The starting design was a 71-residue minibinder that laid two helices against a largely helical face of its target, a bacterial fumarate lyase N-terminal domain-containing protein.

Target sequence: MIERYARPEMSAIWTEENKFNAWLEVEILACEAWAELGVIPKEDVVTMRKNASFDIGRILEIEQDTRHDVVAFTRAVSESLGEERKWVHYGLTSTDVVDTALSYLLKQANDILLKDIERFVDILKEKAKKSTNIPS

Starting design: NDEQILRVVQRVMSELLALMAEEAKLFAQLAAARGDDKLTWKKAQQIGRVVEKMREVLNKGTDQAKDIMNQ

Predicted starting complex, target first:
């Protein structure tokens, strides 16, 4: 049952860890876009992509003080960085991060579903080919 | 036979349409929840579970179609 109909990649999308992974990716992508515009030094963003990280336990500790999940997250990420931490969340609102991350994860879920649809369609195409090729 | 395959396709399509209606309601609720990060996350997780049900319908239909074609 689990091996045939299990959806490990689907359930992995909707974990708290992967939520924060998606938030981090949005933050870094935004900084990379700013670097292409010449606003953020490219070397700082390269360092951020390499070193930025978070610990969920630490995020939850910080959230006790901030009472705001995205603020707690950005502070936790900043703790993993040096001077370049000043660029974390630059030019973004919390809603920008959350909404973009949700869209990213929903696209991943949709891509998995599309593979299953393609498999079903492939079987139907195979049946159509066999029916067309049967001599009368 | 062709009638058995057609019944599988009809069943899969009917069940997927029902799940798509459920998904559409959840997307409306997700949009209404914008600004509440906890609630939007819960709605996104609910959408994920509906997609998982869609995958179950498709996988079962694929297996049934394979079995019929091998008869």
């Amino acid at each position: 049952m689990i091996e045939r109909y299990a959806r490990p990649e689907m359930s992995a999308i909707w974990t708290e860890e992967n939520k924060f992974n998606a938030w981090l990716e949005v933050e870094i992508l935004a900084c990379e876009a700013w670097a292409e515009l010449g606003v953020i030094p490219k070397e700082d963003v390269v360092t951020m992509r390499k070193n930025a990280s978070f610990d969920i336990g630490r995020i939850l500790e910080i959230e006790q003080d901030t009472r705001h999940d995205v603020v707690a997250f950005t502070r936790a990420v900043s703790e993993s960085l040096g001077e370049e931490r000043k660029w974390v969340h630059y030019g973004l609102t919390s809603t920008d991060v959350v909404d973009t991350a949700l869209s990213y994860l929903l696209k991943q879920a949709n891509d998995i579903l599309l593979k299953d649809i393609e498999r079903f369609v492939d079987i139907l195409k195979e049946k159509a080919k066999k029916s067309t090729n049967i001599p009368s | 036979n062709d009638e058995q395959i057609l019944r599988v396709v009809q069943r899969v399509m009917s069940e997927l349409l029902a799940l798509m209606a459920e998904e559409a309601k959840l997307f409306a609720q997700l949009a209404a929840a914008r600004g509440d990060d906890k609630l939007t996350w819960k709605k996104a997780q609910q959408i994920g579970r509906v997609v998982e049900k869609m995958r179950e319908v498709l996988n079962k239909g694929t297996d049934q179609a394979k079995d019929i074609m091998n008869q």

The binder's second helix supplied most of the interface, running from the target's Asp69 past Trp14 and along the helix bearing Leu113 and Phe120. The structures and binding changes described here were all predicted by a computational model, not measured.

## Position 58

The first mutant had lysine in place of Leu58, which lay against the target's Asp116, Ile117 and Phe120. With lysine swapped in, predicted binding ended up far weaker. The model could not place this mutant reliably, probably because a charge was poorly tolerated beside those hydrophobic side chains.

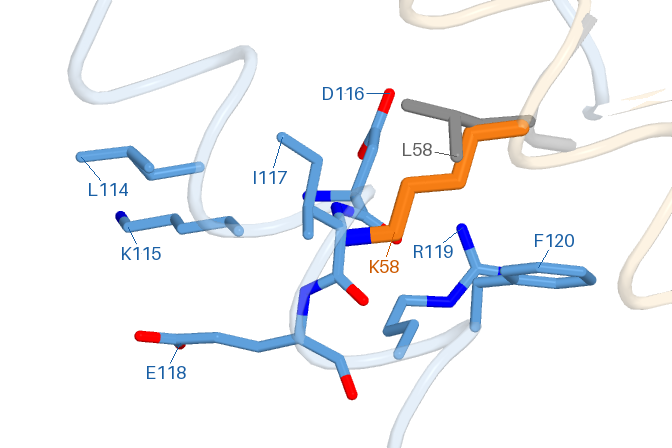
Lysine (orange) in place of Leu58 (gray), overlaid on the earlier pose, with target residues Leu114 through Phe120 in blue. In every panel, a dashed line is a polar contact in that particular model; the discussion ignores those that don't recur across predictions.

## Position 65

Valine went in place of Ala65, which only grazed the target's Ile123. The prediction read as a better binder. Valine reached the target's Ile123 and Leu124, apparently filling hydrophobic space that alanine left open, and was carried forward.

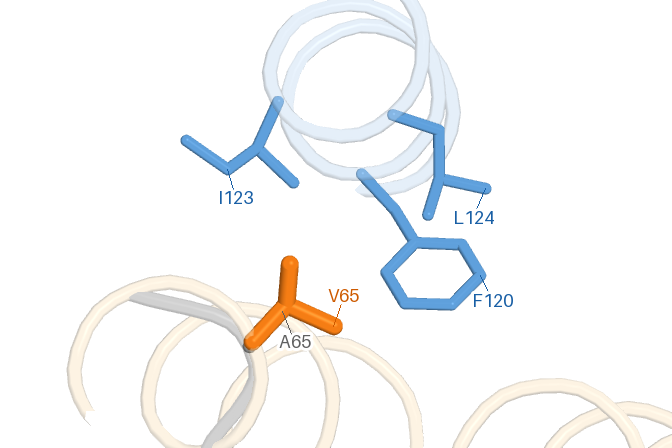
Valine in place of Ala65, with the target's Phe120, Ile123 and Leu124.

## Position 51

Next came lysine in place of Val51, which rested on the target's Met10 and Leu113. This replacement strengthened predicted binding and was kept. Lysine lay along the target's Met10 and Ala109 and hydrogen-bonded to Asn110, suggesting that its carbon chain preserved packing while its amine found a polar partner.

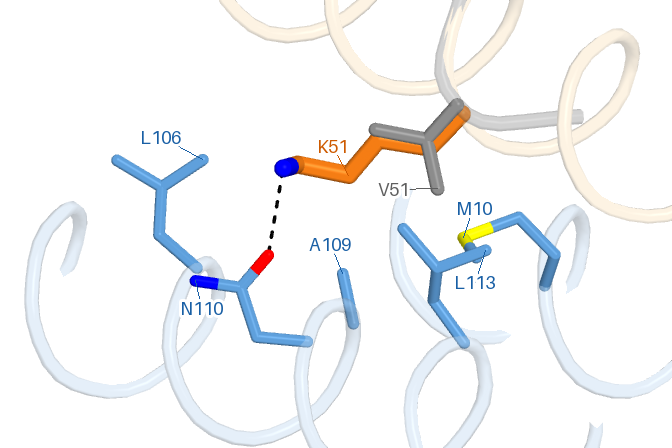
Lysine in place of Val51, with the target's Met10, Ala109, Asn110 and Leu113.

## Position 40

Methionine was tried in place of Thr40, which brushed the target's Val98 and Leu102. The upshot was a mutant expected to bind about the same. Despite its length, methionine only skimmed the target's Asp99 and Leu102, and threonine stayed.

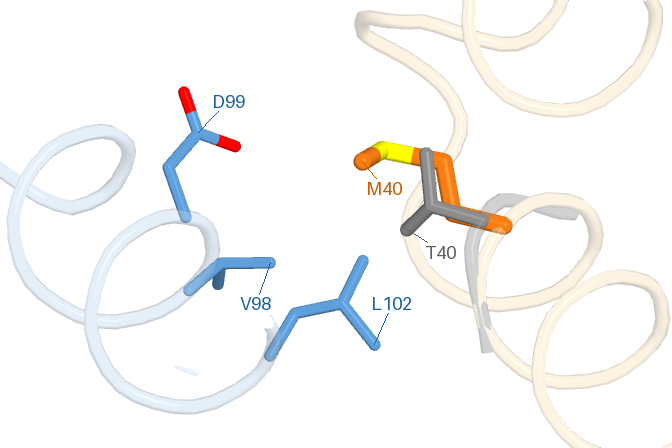
Methionine in place of Thr40, with the target's Val98, Asp99 and Leu102.

## Position 55

This mutant had lysine in place of Arg55, which formed salt bridges with the target's Glu9 and Asp116 and leaned on Ile112, Leu113 and Asp116. Against the best design so far, it lost on predicted affinity. Lysine kept the salt bridges but packed only against Ile112 and sat near the target's positive Arg119, while the binder's Asn59 lost its hydrogen bond to Asp116. Arginine's broader shape seemed to matter beyond its charge, and it was retained.

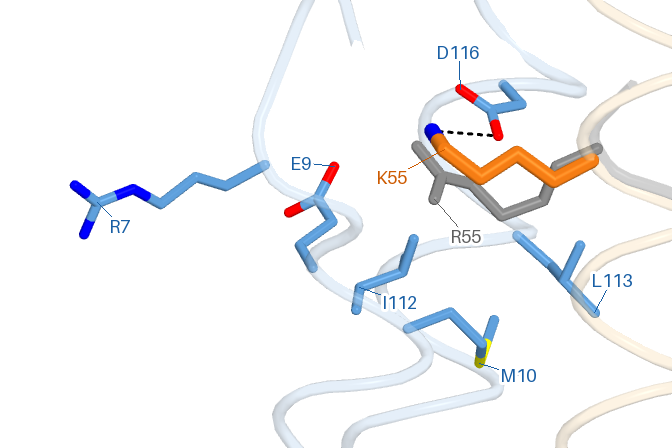
Lysine in place of Arg55, with the target's Glu9, Ile112, Leu113 and Asp116.

## Position 2

Serine went in place of Asp2, the salt-bridge partner of the target's Lys127. After the swap, modelled binding was much like that of the best design so far. Serine scarcely reached Lys127, so this ion pair near the binder's terminus probably contributed little. Aspartate remained.

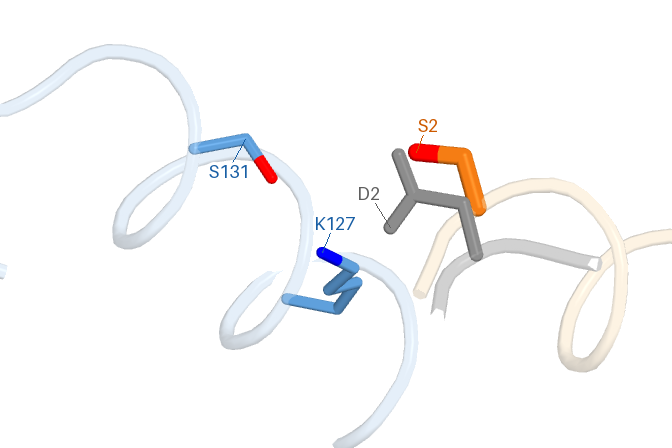
Serine in place of Asp2, with the target's Lys127 and Ser131.

## Position 62

Leucine was put in place of Thr62, which lightly touched the target's Arg119, Phe120 and Ile123. The computed verdict was a worse binder, and threonine stayed. Leucine actually packed more fully against the same residues, so the contacts did not explain the loss.

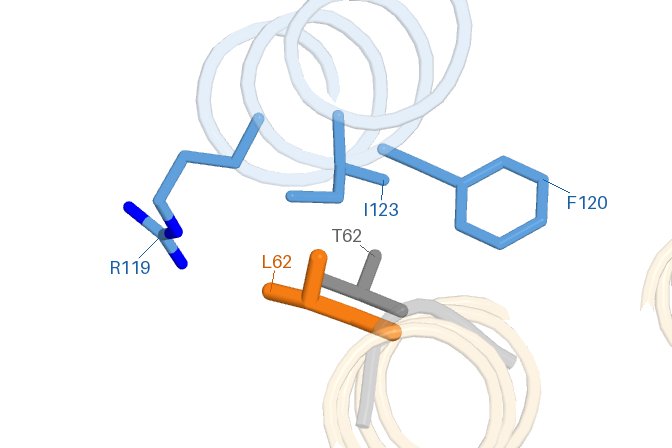
Leucine in place of Thr62, with the target's Arg119, Phe120 and Ile123.

## Position 66

Glutamate went in place of Lys66, which lay on the target's Ile123, close to the like charge of Arg119. The reversal left predicted binding essentially unchanged and was not kept. Glutamate made only glancing contact with the target's Arg4 and Ile123, so lost packing may have offset any relief from repulsion.

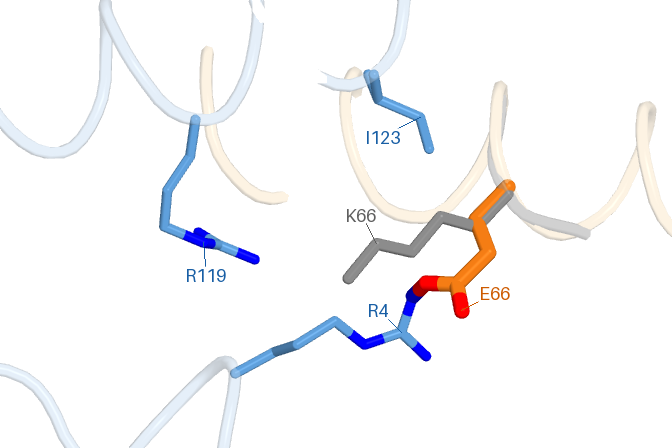
Glutamate in place of Lys66, with the target's Arg4, Arg119 and Ile123.

## Position 41

Tyrosine was tried in place of Trp41, which nestled against the target's Trp14, Lys19 and Leu105 and hydrogen-bonded to Glu16. Put plainly, this mutant was predicted to bind far worse, and it was dropped. No dependable bound arrangement emerged. Presumably the smaller ring could not reproduce the indole's broad surface and hydrogen-bond geometry.

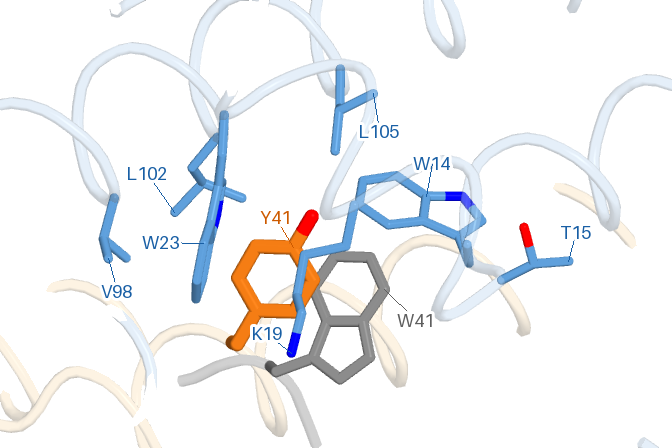
Tyrosine in place of Trp41, with the target's Trp14, Lys19 and Leu105.

## Position 54

Serine went in place of Met54, which sat against the target's Leu113. Compared with the best design so far, the mutant lost heavily on computed affinity. Serine hardly reached Leu113 and the binder shifted, losing the Arg34 salt bridge to the target's Asp99, Asp37's packing on the target's Asp69, and the Trp41 hydrogen bond to the target's Glu16. Methionine, which stayed, probably helped seat the whole helix.

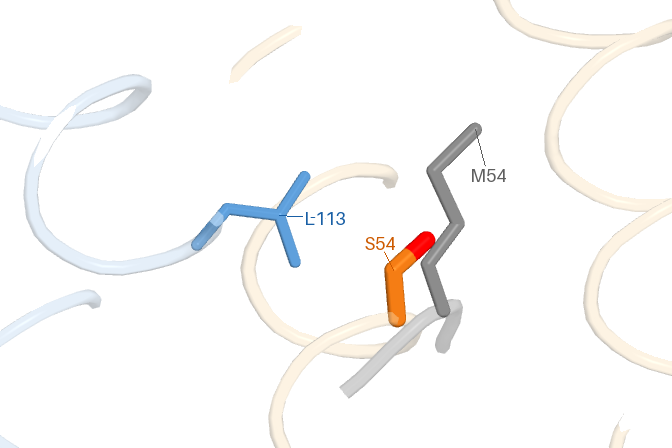
Serine in place of Met54, with the target's Leu113.

## Position 37

This mutant carried serine in place of Asp37, which pressed against the target's Val98 and the similarly charged Asp69. With serine swapped in, the design ended up a stronger predicted binder. Serine kept the Val98 contact and hydrogen-bonded to Asp69, likely turning a repulsion into an attraction. It joined Val65 and Lys51 in the best design so far.

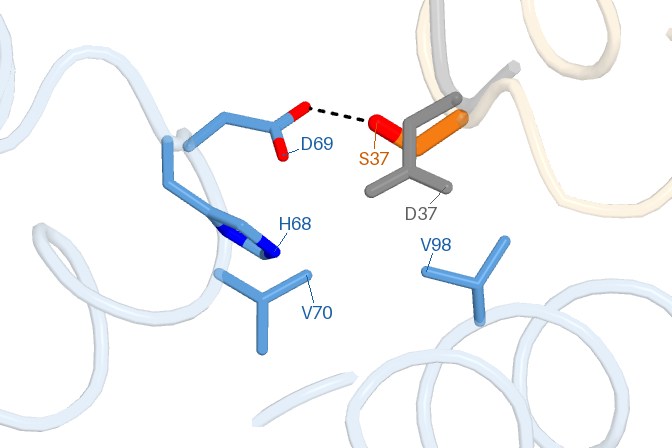
Serine in place of Asp37, with the target's Asp69 and Val98.

## Position 40, alongside Ser37

Methionine in place of Thr40 was tested on this new background, where threonine just skirted the target's Val98. The prediction marked it as probably neutral. Methionine only brushed the target's Val98, Asp99 and Leu102, apparently finding no snug site, and was set aside.

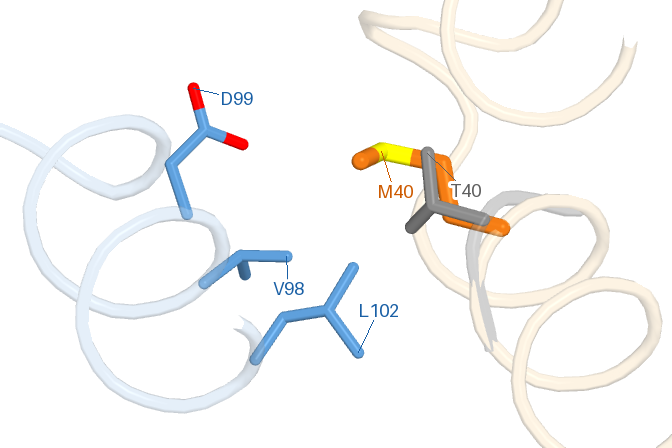
Methionine in place of Thr40, with the target's Val98, Asp99 and Leu102.

## Position 69

Tryptophan went in place of the binder's Met69, which spanned the target's Ile123, Glu126, Lys127 and Lys130. The replacement left modelled binding about where it was. The ring packed only against Lys127 and Lys130, its breadth perhaps compensating for the lost contacts. Methionine was retained.

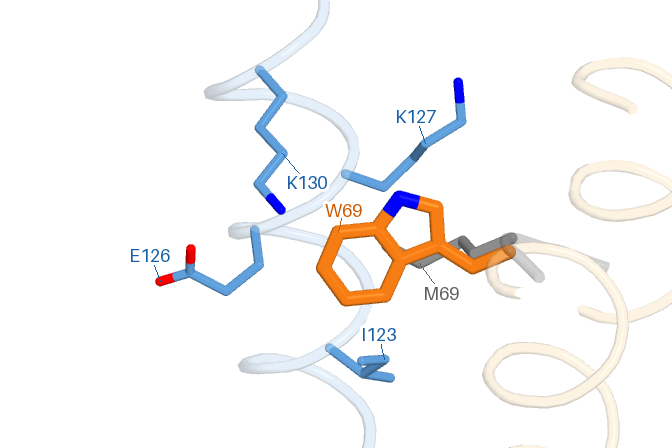
Tryptophan in place of Met69, with the target's Ile123, Glu126, Lys127 and Lys130.

## Position 56

Isoleucine was put in place of Glu56, which had no consistent contact with the target. In short, the mutant was expected to bind about as well. Isoleucine did not engage the target either, which likely explained the result, and glutamate stayed.

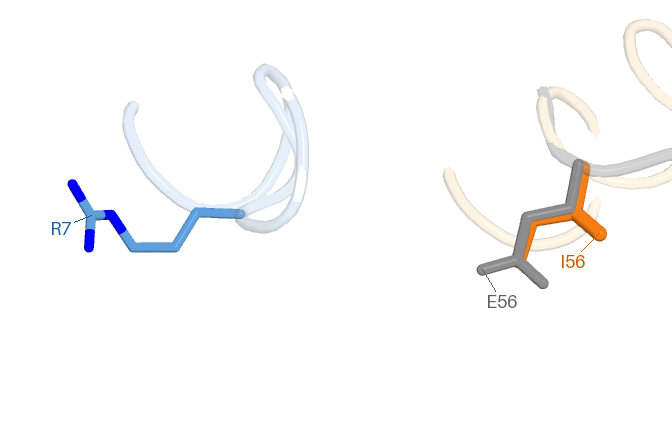
Isoleucine in place of Glu56, with the target's Arg7.

## Position 66 revisited

Leucine went in place of Lys66, which still rested on the target's Ile123. Against the best design so far, this mutant tied on predicted affinity and was not adopted. Leucine held the Ile123 contact, and the binder's Thr62 gained packing on the target's Arg119, but the binder's Met69 lost its packing on the target's Ile123, Glu126 and Lys130. These changes may have cancelled out.

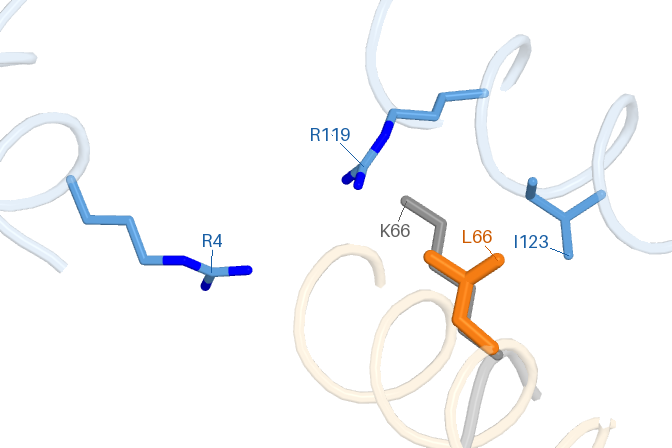
Leucine in place of Lys66, with the target's Arg4, Arg119 and Ile123.

## Position 41 revisited

Lysine was tried in place of Trp41, whose ring lay among the target's Trp14, Lys19 and Leu105 and donated a hydrogen bond to Glu16. The swap produced a far weaker predicted binder and was discarded. The model found no trustworthy placement. As with tyrosine, the likely cause was loss of the indole's fit, which a flexible, charged chain could not supply.

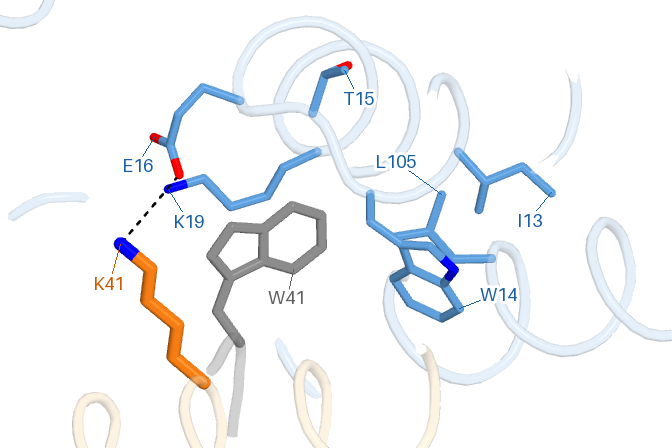
Lysine in place of Trp41, with the target's Trp14, Glu16, Lys19 and Leu105.

## The resulting design and the target's preferences

The best design overall carried serine in place of Asp37, lysine in place of Val51 and valine in place of Ala65. Its interface was modelled with confidence, and its predicted binding ranked far above that of the start.

Final design: NDEQILRVVQRVMSELLALMAEEAKLFAQLAAARGDSKLTWKKAQQIGRVKEKMREVLNKGTDQVKDIMNQ

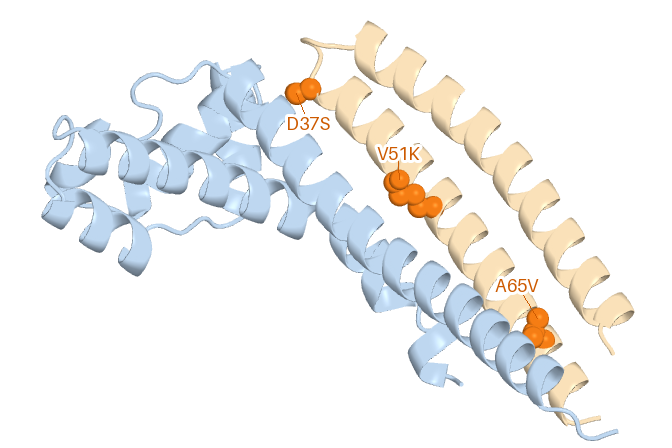
The whole final complex, with the target pale blue, the binder pale orange and the side chains that differ from the start as orange spheres.

The predictions favored a binder anchored by large hydrophobic side chains on its second helix: Trp41 against the target's Trp14, Met54 against its Leu113, and Leu58 against its Ile117 and Phe120. Around these, they preferred arginine at 55 for the target's Glu9 and Asp116, lysine at 51 to reach its Asn110, a small neutral hydrogen-bonder at 37 beside its Asp69, and a compact hydrophobic residue at 65 against its Ile123 and Leu124.

They disfavored tyrosine or lysine at binder position 41, serine at 54, lysine at 55 or 58, an acid at 37 and leucine at 62, while the replacements tried at 2, 40, 56, 66 and 69 made little difference. Added bulk or a matching charge was not enough by itself, and the favored replacements all kept some packing while gaining a suitable partner on the target.